# A minibinder on the helical face of an anti-sigma factor antagonist

The binder covers a mostly helical surface of an anti-sigma factor antagonist from Alphaproteobacteria, where small and nonpolar residues lie alongside acidic and basic side chains. It is a 94-residue minibinder that meets this surface with four strands and a loop. All structures here are computed, and every effect on binding is a prediction drawn from them rather than a measurement.

Target sequence: MDLTTEHQGNQFTAFLSGQLKYQDNTEFRRLIEEINAAKVRNCVFDLSQLTAIDSAGLGMLVIASDNSETHGWEIVLRGVKGQVRKVLDLSRFDKLMTVIPDPSGE

Starting binder: GVTVVVIFFEPSDELVDLERARRSARRVVRRLARRFPWIRRFERRITRRIVEAMERSGADEIVGVMAKPVSKDFVHAFLELANGSFLFVVIQRP

The predicted pose of the binder on its target:
């Protein structure tokens, strides 16, 4: 996974690219700590460049949701497409957080 | 019926001790049922689906469990397997 971030006002944006897998756990938890410390109103996880997510990656997103509830920020996934969209749909992440599909209709 | 979806990505041809897998899965499902009592009614079905996924993943022991109530009728469960792979389990009340 490659990660870049942007913090403007009350919004934190994390751009994820490549694949979100178990080996990314340490970096992802560090990202969550950074978001918590930023005291933002919401965080957008831009997944438009993410090509794959596995079961560990799904678990990381659940951890992000738990942290958002504890620290009072809203979690949004955007740019959801391809394998990532299929997996998020199958696991019904729309019931846990806001999920915005990629407008391309993948 | 209860909806049970088990998501995994690392299939394996390794032989699995099914009795050990069943015991491990049953222990986990009973733990979930203590936290989410409505699961108790569906323990056998949920256990069977987890065992099927463990067999396909080549693992016969669950070593970690994290569960999130998505709602009163909907649970995500994240299971770490002894061989380092993971199962993501969706359990939804009918």

Each variant is built on the running best, initially the starting binder, and compared with it.

## F8L

Binder Phe8, in the first strand, only grazes target Ser55. Changing it to leucine brings a large predicted loss, and the start remains the running best. The variant cannot be placed reliably on the target, which so marginal a contact does not explain.

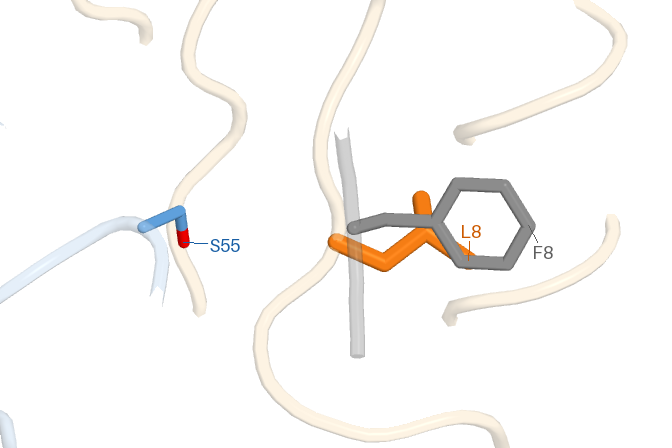
F8L beside target Ser55, with the old side chain in gray, the new one in orange and the target in blue. These views use one predicted model apiece and draw its polar contacts as dashes; only those that persist from model to model count as bonds in the text.

## F9S

Binder Phe9 sits in the loop after the first strand, against target Asp54, Ser55 and Val87. Serine here gives a predicted gain and is carried forward. Ser9 stays against Asp54 and adds a backbone hydrogen bond to Ser55, while binder Ile7 loses its own bond to that residue and, with binder Val5, leaves target Leu90. A small polar residue probably suits this polar spot better than a ring.

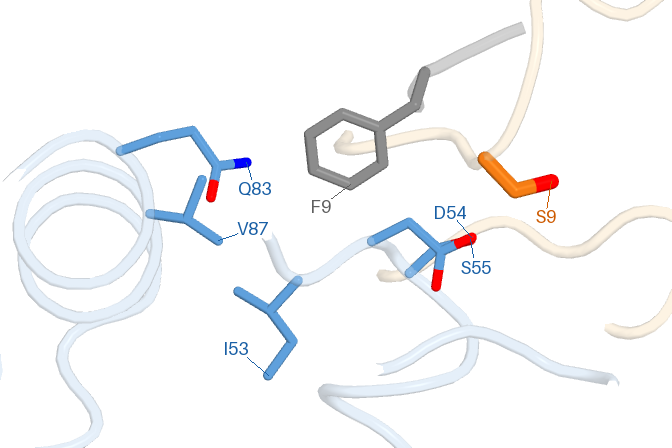
F9S with target Ile53, Asp54, Ser55, Gln83 and Val87.

## F78R

Arginine replaces binder Phe78, which rests on target Ala56 and Gly59 from the third strand. The predicted loss is large, and phenylalanine stays. No dependable bound arrangement emerges, plausibly because these tiny target residues offer a flat seat for a ring and nothing to offset a buried charge.

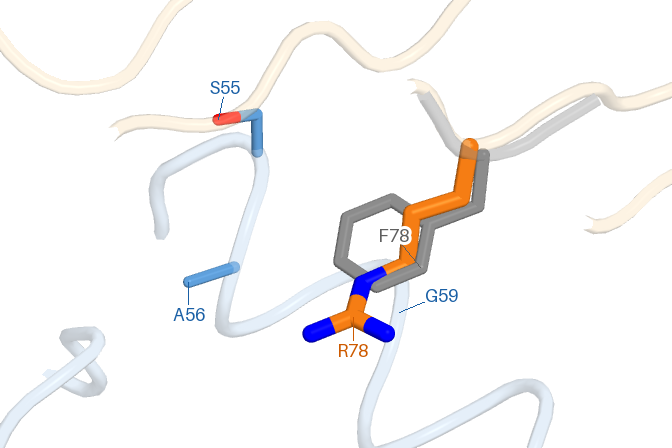
F78R with target Ser55, Ala56 and Gly59.

## I7V/M66I

This variant shortens binder Ile7, which touches target Ser55 and Leu58, and puts isoleucine at binder Met66, which meets target Val62 and Ile63. Together they produce a predicted loss, and neither is kept. Val7 retains its partners and adds target Asp54, but Ile66 has no consistent contact. Lost reach at position 66 may be responsible, though the changes are not tested separately.

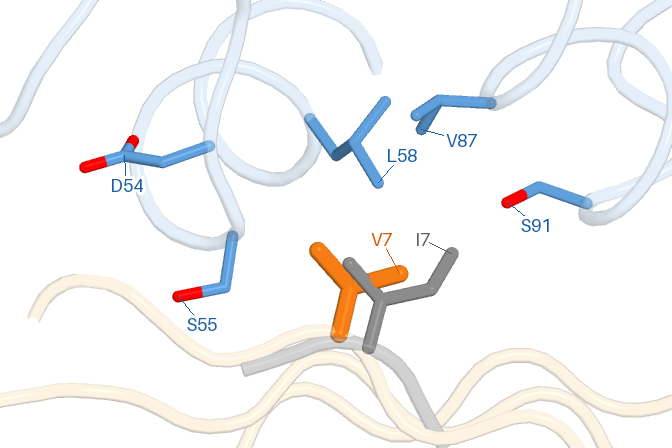
I7V with target Asp54, Ser55, Leu58, Val87 and Ser91.

## F8H

Histidine takes the place of binder Phe8, with its glancing contact to target Ser55. Predicted binding is essentially unchanged, and the running best keeps phenylalanine. His8 brushes Ser55 just as lightly, suggesting that another flat ring can serve here even when it is more polar.

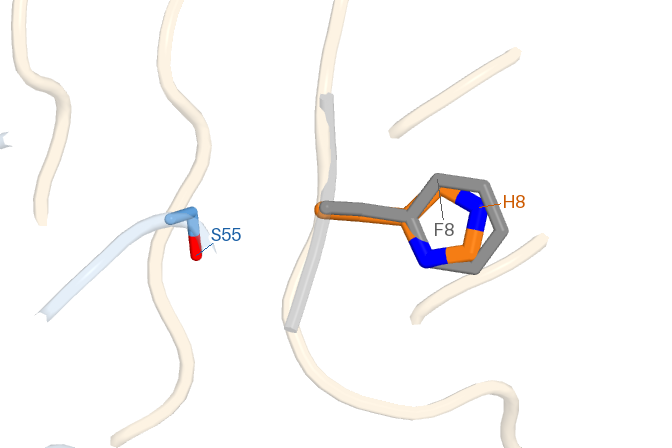
F8H beside target Ser55.

## V70L

Binder Val70, in the second strand, lies against target Lys95 and Leu96. Lengthening it to leucine leads to a predicted loss, so valine remains. Leu70 touches the same residues, leaving no obvious cause in the contacts. Valine's compact, beta-branched shape may simply suit the strand better.

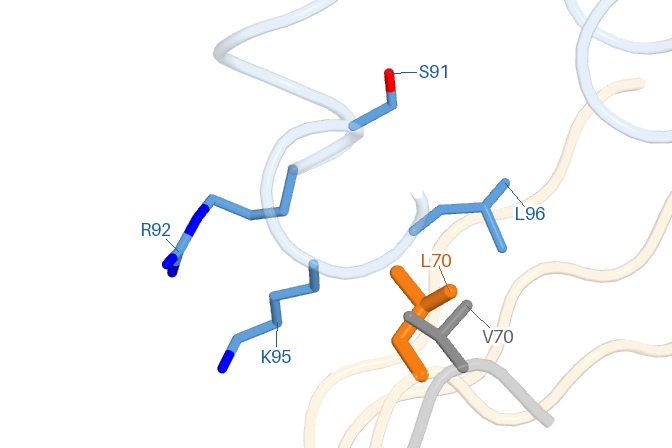
V70L with target Ser91, Arg92, Lys95 and Leu96.

## F88L

Leucine replaces binder Phe88, a fourth-strand residue nestled among target Ser55, Leu58, Gly59, Val62, Ser91 and Phe93. A large predicted loss follows, and the change is dropped. The complex is no longer modelled with confidence. Leucine is still hydrophobic but probably too small to fill the ring's space.

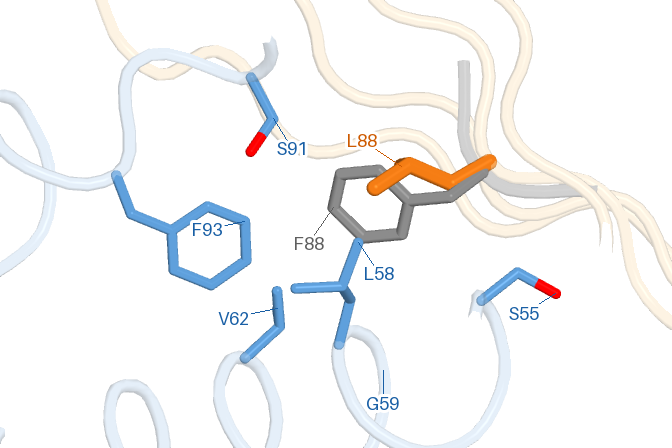
F88L among target Ser55, Leu58, Gly59, Val62, Ser91 and Phe93.

## F86W

Binder Phe86 leans on target Tyr22 and Ala56 and makes a backbone hydrogen bond to target Ser55. Enlarging it to tryptophan causes a large predicted loss and is not retained. The binder's placement becomes uncertain, perhaps because the double ring crowds the close approach to Ser55.

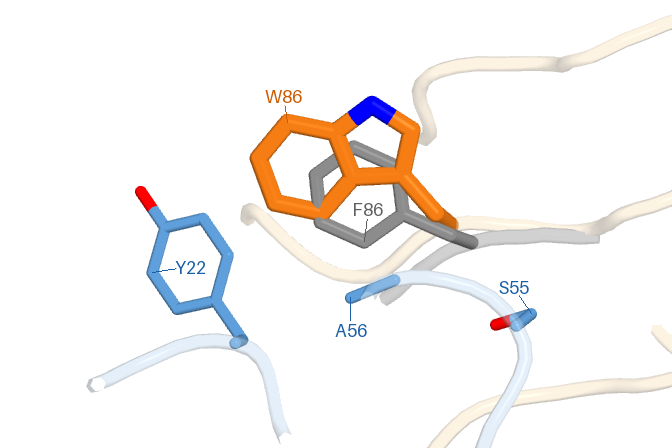
F86W with target Tyr22, Ser55 and Ala56.

## F86S/V90T

Binder Phe86, next to target Tyr22, Ser55 and Ala56, now becomes serine, while binder Val90, against target Ser91, becomes threonine. The pair yields a large predicted gain, and both join F9S in the running best.

Ser86 gives up the ring's packing but keeps the backbone hydrogen bond and forms a further hydrogen bond to Ser55. Thr90 stays against Ser91. Elsewhere, binder Ile7 reaches target Val87 and binder Phe78 reaches Ser55. A closer polar fit around Ser55 is a plausible reason, but neither change can be credited alone.

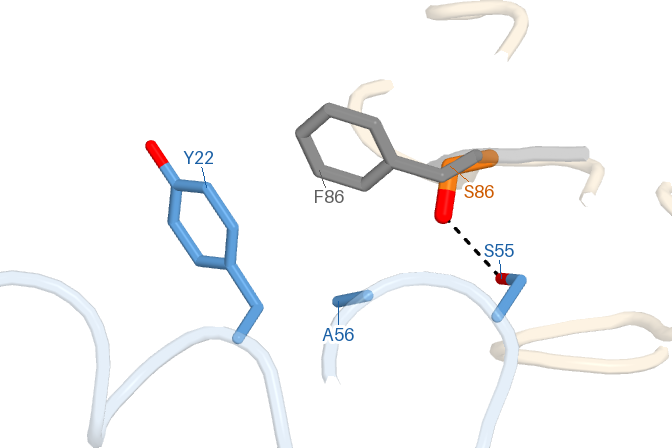
F86S with target Tyr22, Ser55 and Ala56.

## K68I

Binder Lys68, in the second strand, lies along target Val62 and Leu96 and forms salt bridges with target Asp66 and Glu69. With isoleucine there, the predicted loss is large, and lysine stays. Ile68 touches only Val62, and binder Met66 loses its contact with that residue. Removing the charge that pairs with this acidic patch is the likely cost.

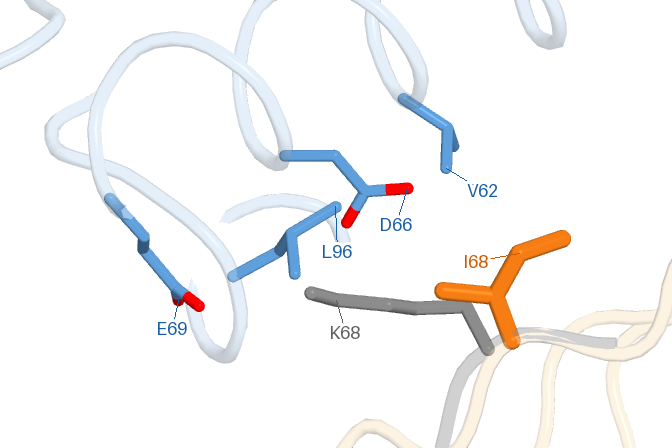
K68I with target Val62, Asp66, Glu69 and Leu96.

## K68Y/F78H

Tyrosine replaces binder Lys68, the partner of target Asp66 and Glu69, and histidine replaces binder Phe78, which covers target Ser55, Ala56 and Gly59. The variant is set aside with a large predicted loss. It has no trustworthy docked position. Tyrosine cannot supply the salt bridges and histidine is a smaller, more polar cover, so either or both may contribute.

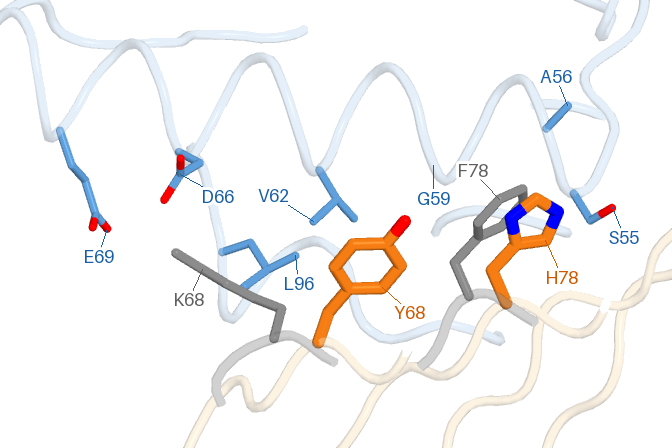
K68Y/F78H with target Ser55, Ala56, Gly59, Val62, Asp66, Glu69 and Leu96.

## L87F

Binder Leu87, in the fourth strand, scarcely meets target Ser55. Substituting phenylalanine results in a large predicted loss, leaving the running best as it is. Phe87 is equally peripheral, but binder Ser9 loses its backbone hydrogen bond to Ser55, and target Gly59 touches binder Met66 instead of binder Phe88. The added bulk may act indirectly, shifting how the strands sit.

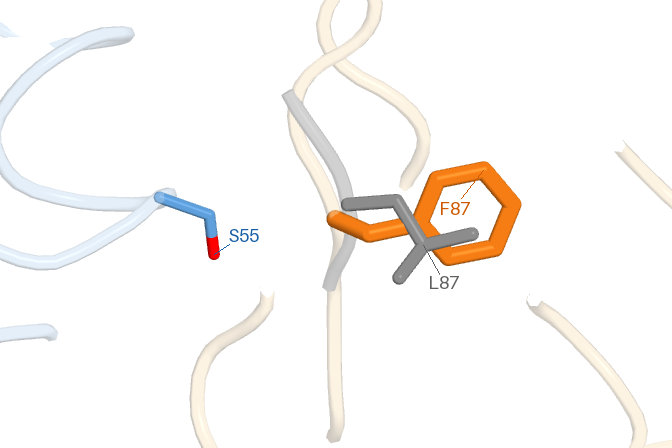
L87F beside target Ser55.

## F8I/F88M

Binder Phe8, skimming target Asp54 and Ser55, becomes isoleucine, and binder Phe88, against target Ser55, Leu58, Gly59, Val62 and Phe93, becomes methionine. The outcome is a predicted loss, and both are discarded. Ile8 forms a backbone-to-backbone hydrogen bond with Ser55, but Met88 holds only Ser55 and Leu58. The thinner packing probably outweighs the new bond.

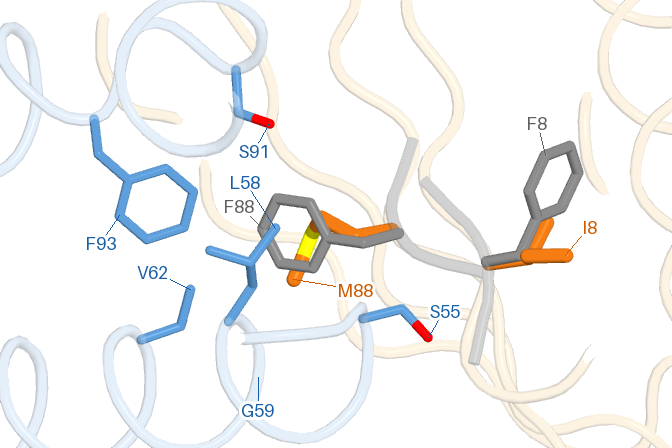
F8I/F88M with target Ser55, Leu58, Gly59, Val62, Ser91 and Phe93.

## F88W

Tryptophan is placed at binder Phe88, whose ring spans the surface from target Ser55 to Val62 and Phe93. This brings a large predicted loss and is not kept. No convincing complex forms in the model. Taken with leucine and methionine, the result suggests a space closely matched to phenylalanine.

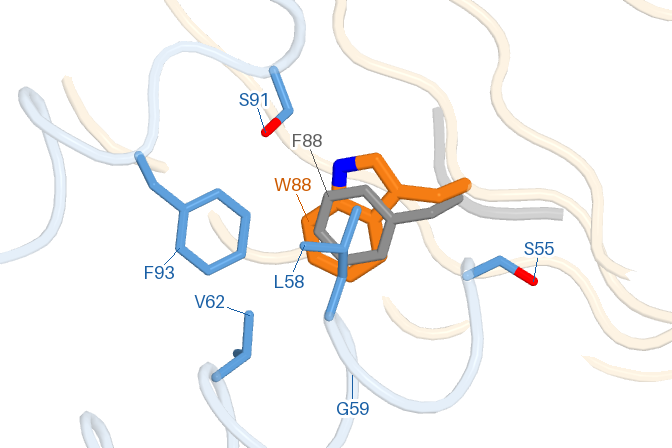
F88W among target Ser55, Leu58, Gly59, Val62, Ser91 and Phe93.

## F8N/K68R

Asparagine replaces binder Phe8, at the fringe of target Asp54 and Ser55, and arginine replaces binder Lys68, which bridges target Asp66 and Glu69. A predicted loss rules the pair out. Asn8 remains marginal, while Arg68 keeps target Val62 and Asp66 but loses Glu69 and Leu96. Binder Phe78 also parts from Ser55. Lysine's shape may matter along with its charge, although Asn8 could share the blame.

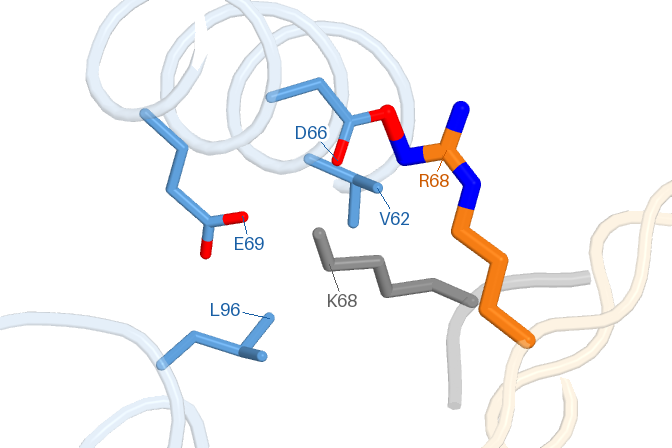
K68R with target Val62, Asp66, Glu69 and Leu96.

## V70M

In the running best, binder Val70 touches target Lys95. Methionine in its place gives a large predicted loss, so valine is retained. Met70 reaches target Leu96 as well, but binder Ser9 no longer rests on target Asp54. As with leucine, a longer side chain seems to fit poorly, here perhaps nudging the binder out of position.

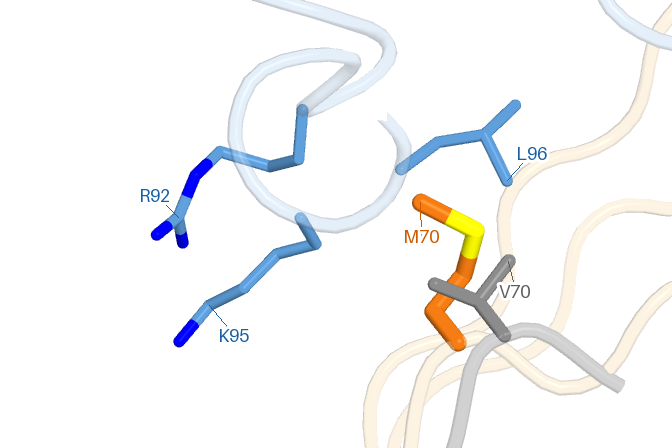
V70M with target Arg92, Lys95 and Leu96.

## F8L/H76N

Binder Phe8, lightly touching target Asp54 and Ser55, becomes leucine. Binder His76, which hydrogen-bonds to the backbone of target Ser91 and lies against target Phe93, becomes asparagine. The predicted loss is large, and neither goes forward.

Leu8 gains a backbone-to-backbone bond with Ser55, and Asn76 keeps the Ser91 bond but loses Phe93. Binder Ser9, Phe78 and Phe88 also shed some packing. The histidine ring may matter, but F8L alone gives a large predicted loss in the starting binder, so the cause is unresolved.

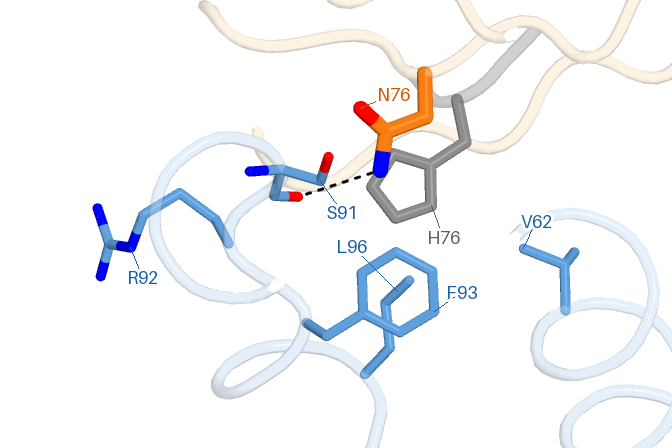
H76N with target Val62, Ser91, Arg92, Phe93 and Leu96.

## F74L

Binder Phe74, in the third strand, sits against target Arg92. Leucine here delivers a predicted gain and enters the running best. Leu74 contacts both Arg92 and target Lys95, and binder Gln92 gains a hydrogen bond to Arg92. The smaller side chain may fit the aliphatic stems of these basic residues while leaving room for that bond.

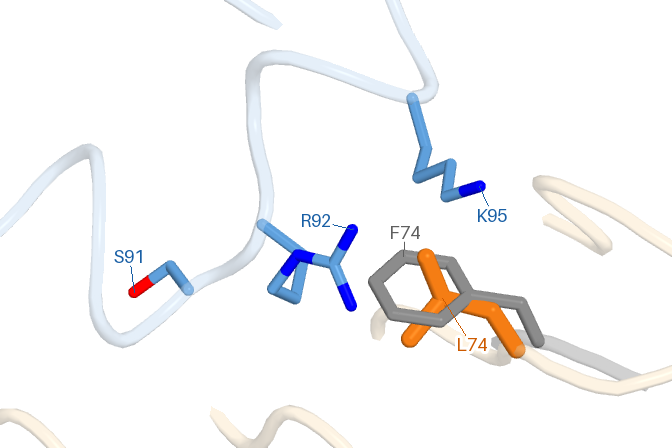
F74L with target Ser91, Arg92 and Lys95.

## L74W

Binder Leu74, against target Arg92 and Lys95, is enlarged to tryptophan. The result is a large predicted loss, and leucine stays. Trp74 keeps both neighbors, but the hydrogen bond from binder Gln92 disappears. That bond is also absent with phenylalanine, suggesting that aromatic bulk here obstructs it.

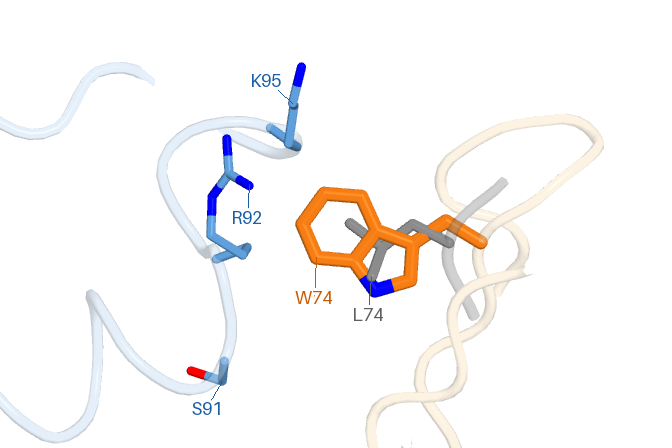
L74W with target Ser91, Arg92 and Lys95.

## The overall best: F9S/F74L/F86S/V90T

The best design shows a large predicted gain over the start, and its interface is modelled with confidence.

Final binder: GVTVVVIFSEPSDELVDLERARRSARRVVRRLARRFPWIRRFERRITRRIVEAMERSGADEIVGVMAKPVSKDLVHAFLELANGSSLFVTIQRP

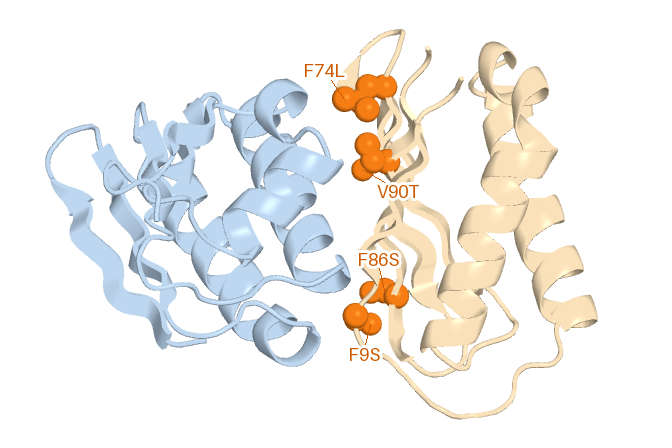
The whole final complex, with the target in pale blue, the binder in pale orange and the side chains changed by F9S/F74L/F86S/V90T as orange spheres.

The predictions favor a binder centered on two phenylalanines: Phe88 against target Leu58, Gly59, Val62 and Phe93, and Phe78 over target Ser55 and Ala56. Beside them, binder position 68 does best as lysine, reaching both target Asp66 and Glu69. Binder Ile7 packs against target Leu58 and Val87, and binder His76 bonds to the backbone of target Ser91, though neither is tested alone.

Around this core, compact side chains are favored: serine at binder position 9 near target Asp54 and Ser55, serine at binder 86 together with threonine at 90, and valine at binder 70 and leucine at 74 along target Arg92, Lys95 and Leu96.

The predictions argue against extra bulk at binder positions 70, 74, 86 and 87, a charge at 78, removing the charge at 68, and resizing the side chain at 88. Positions 8 and 87 also call for caution, since both hardly touch the target and yet a change at either can bring a large predicted loss.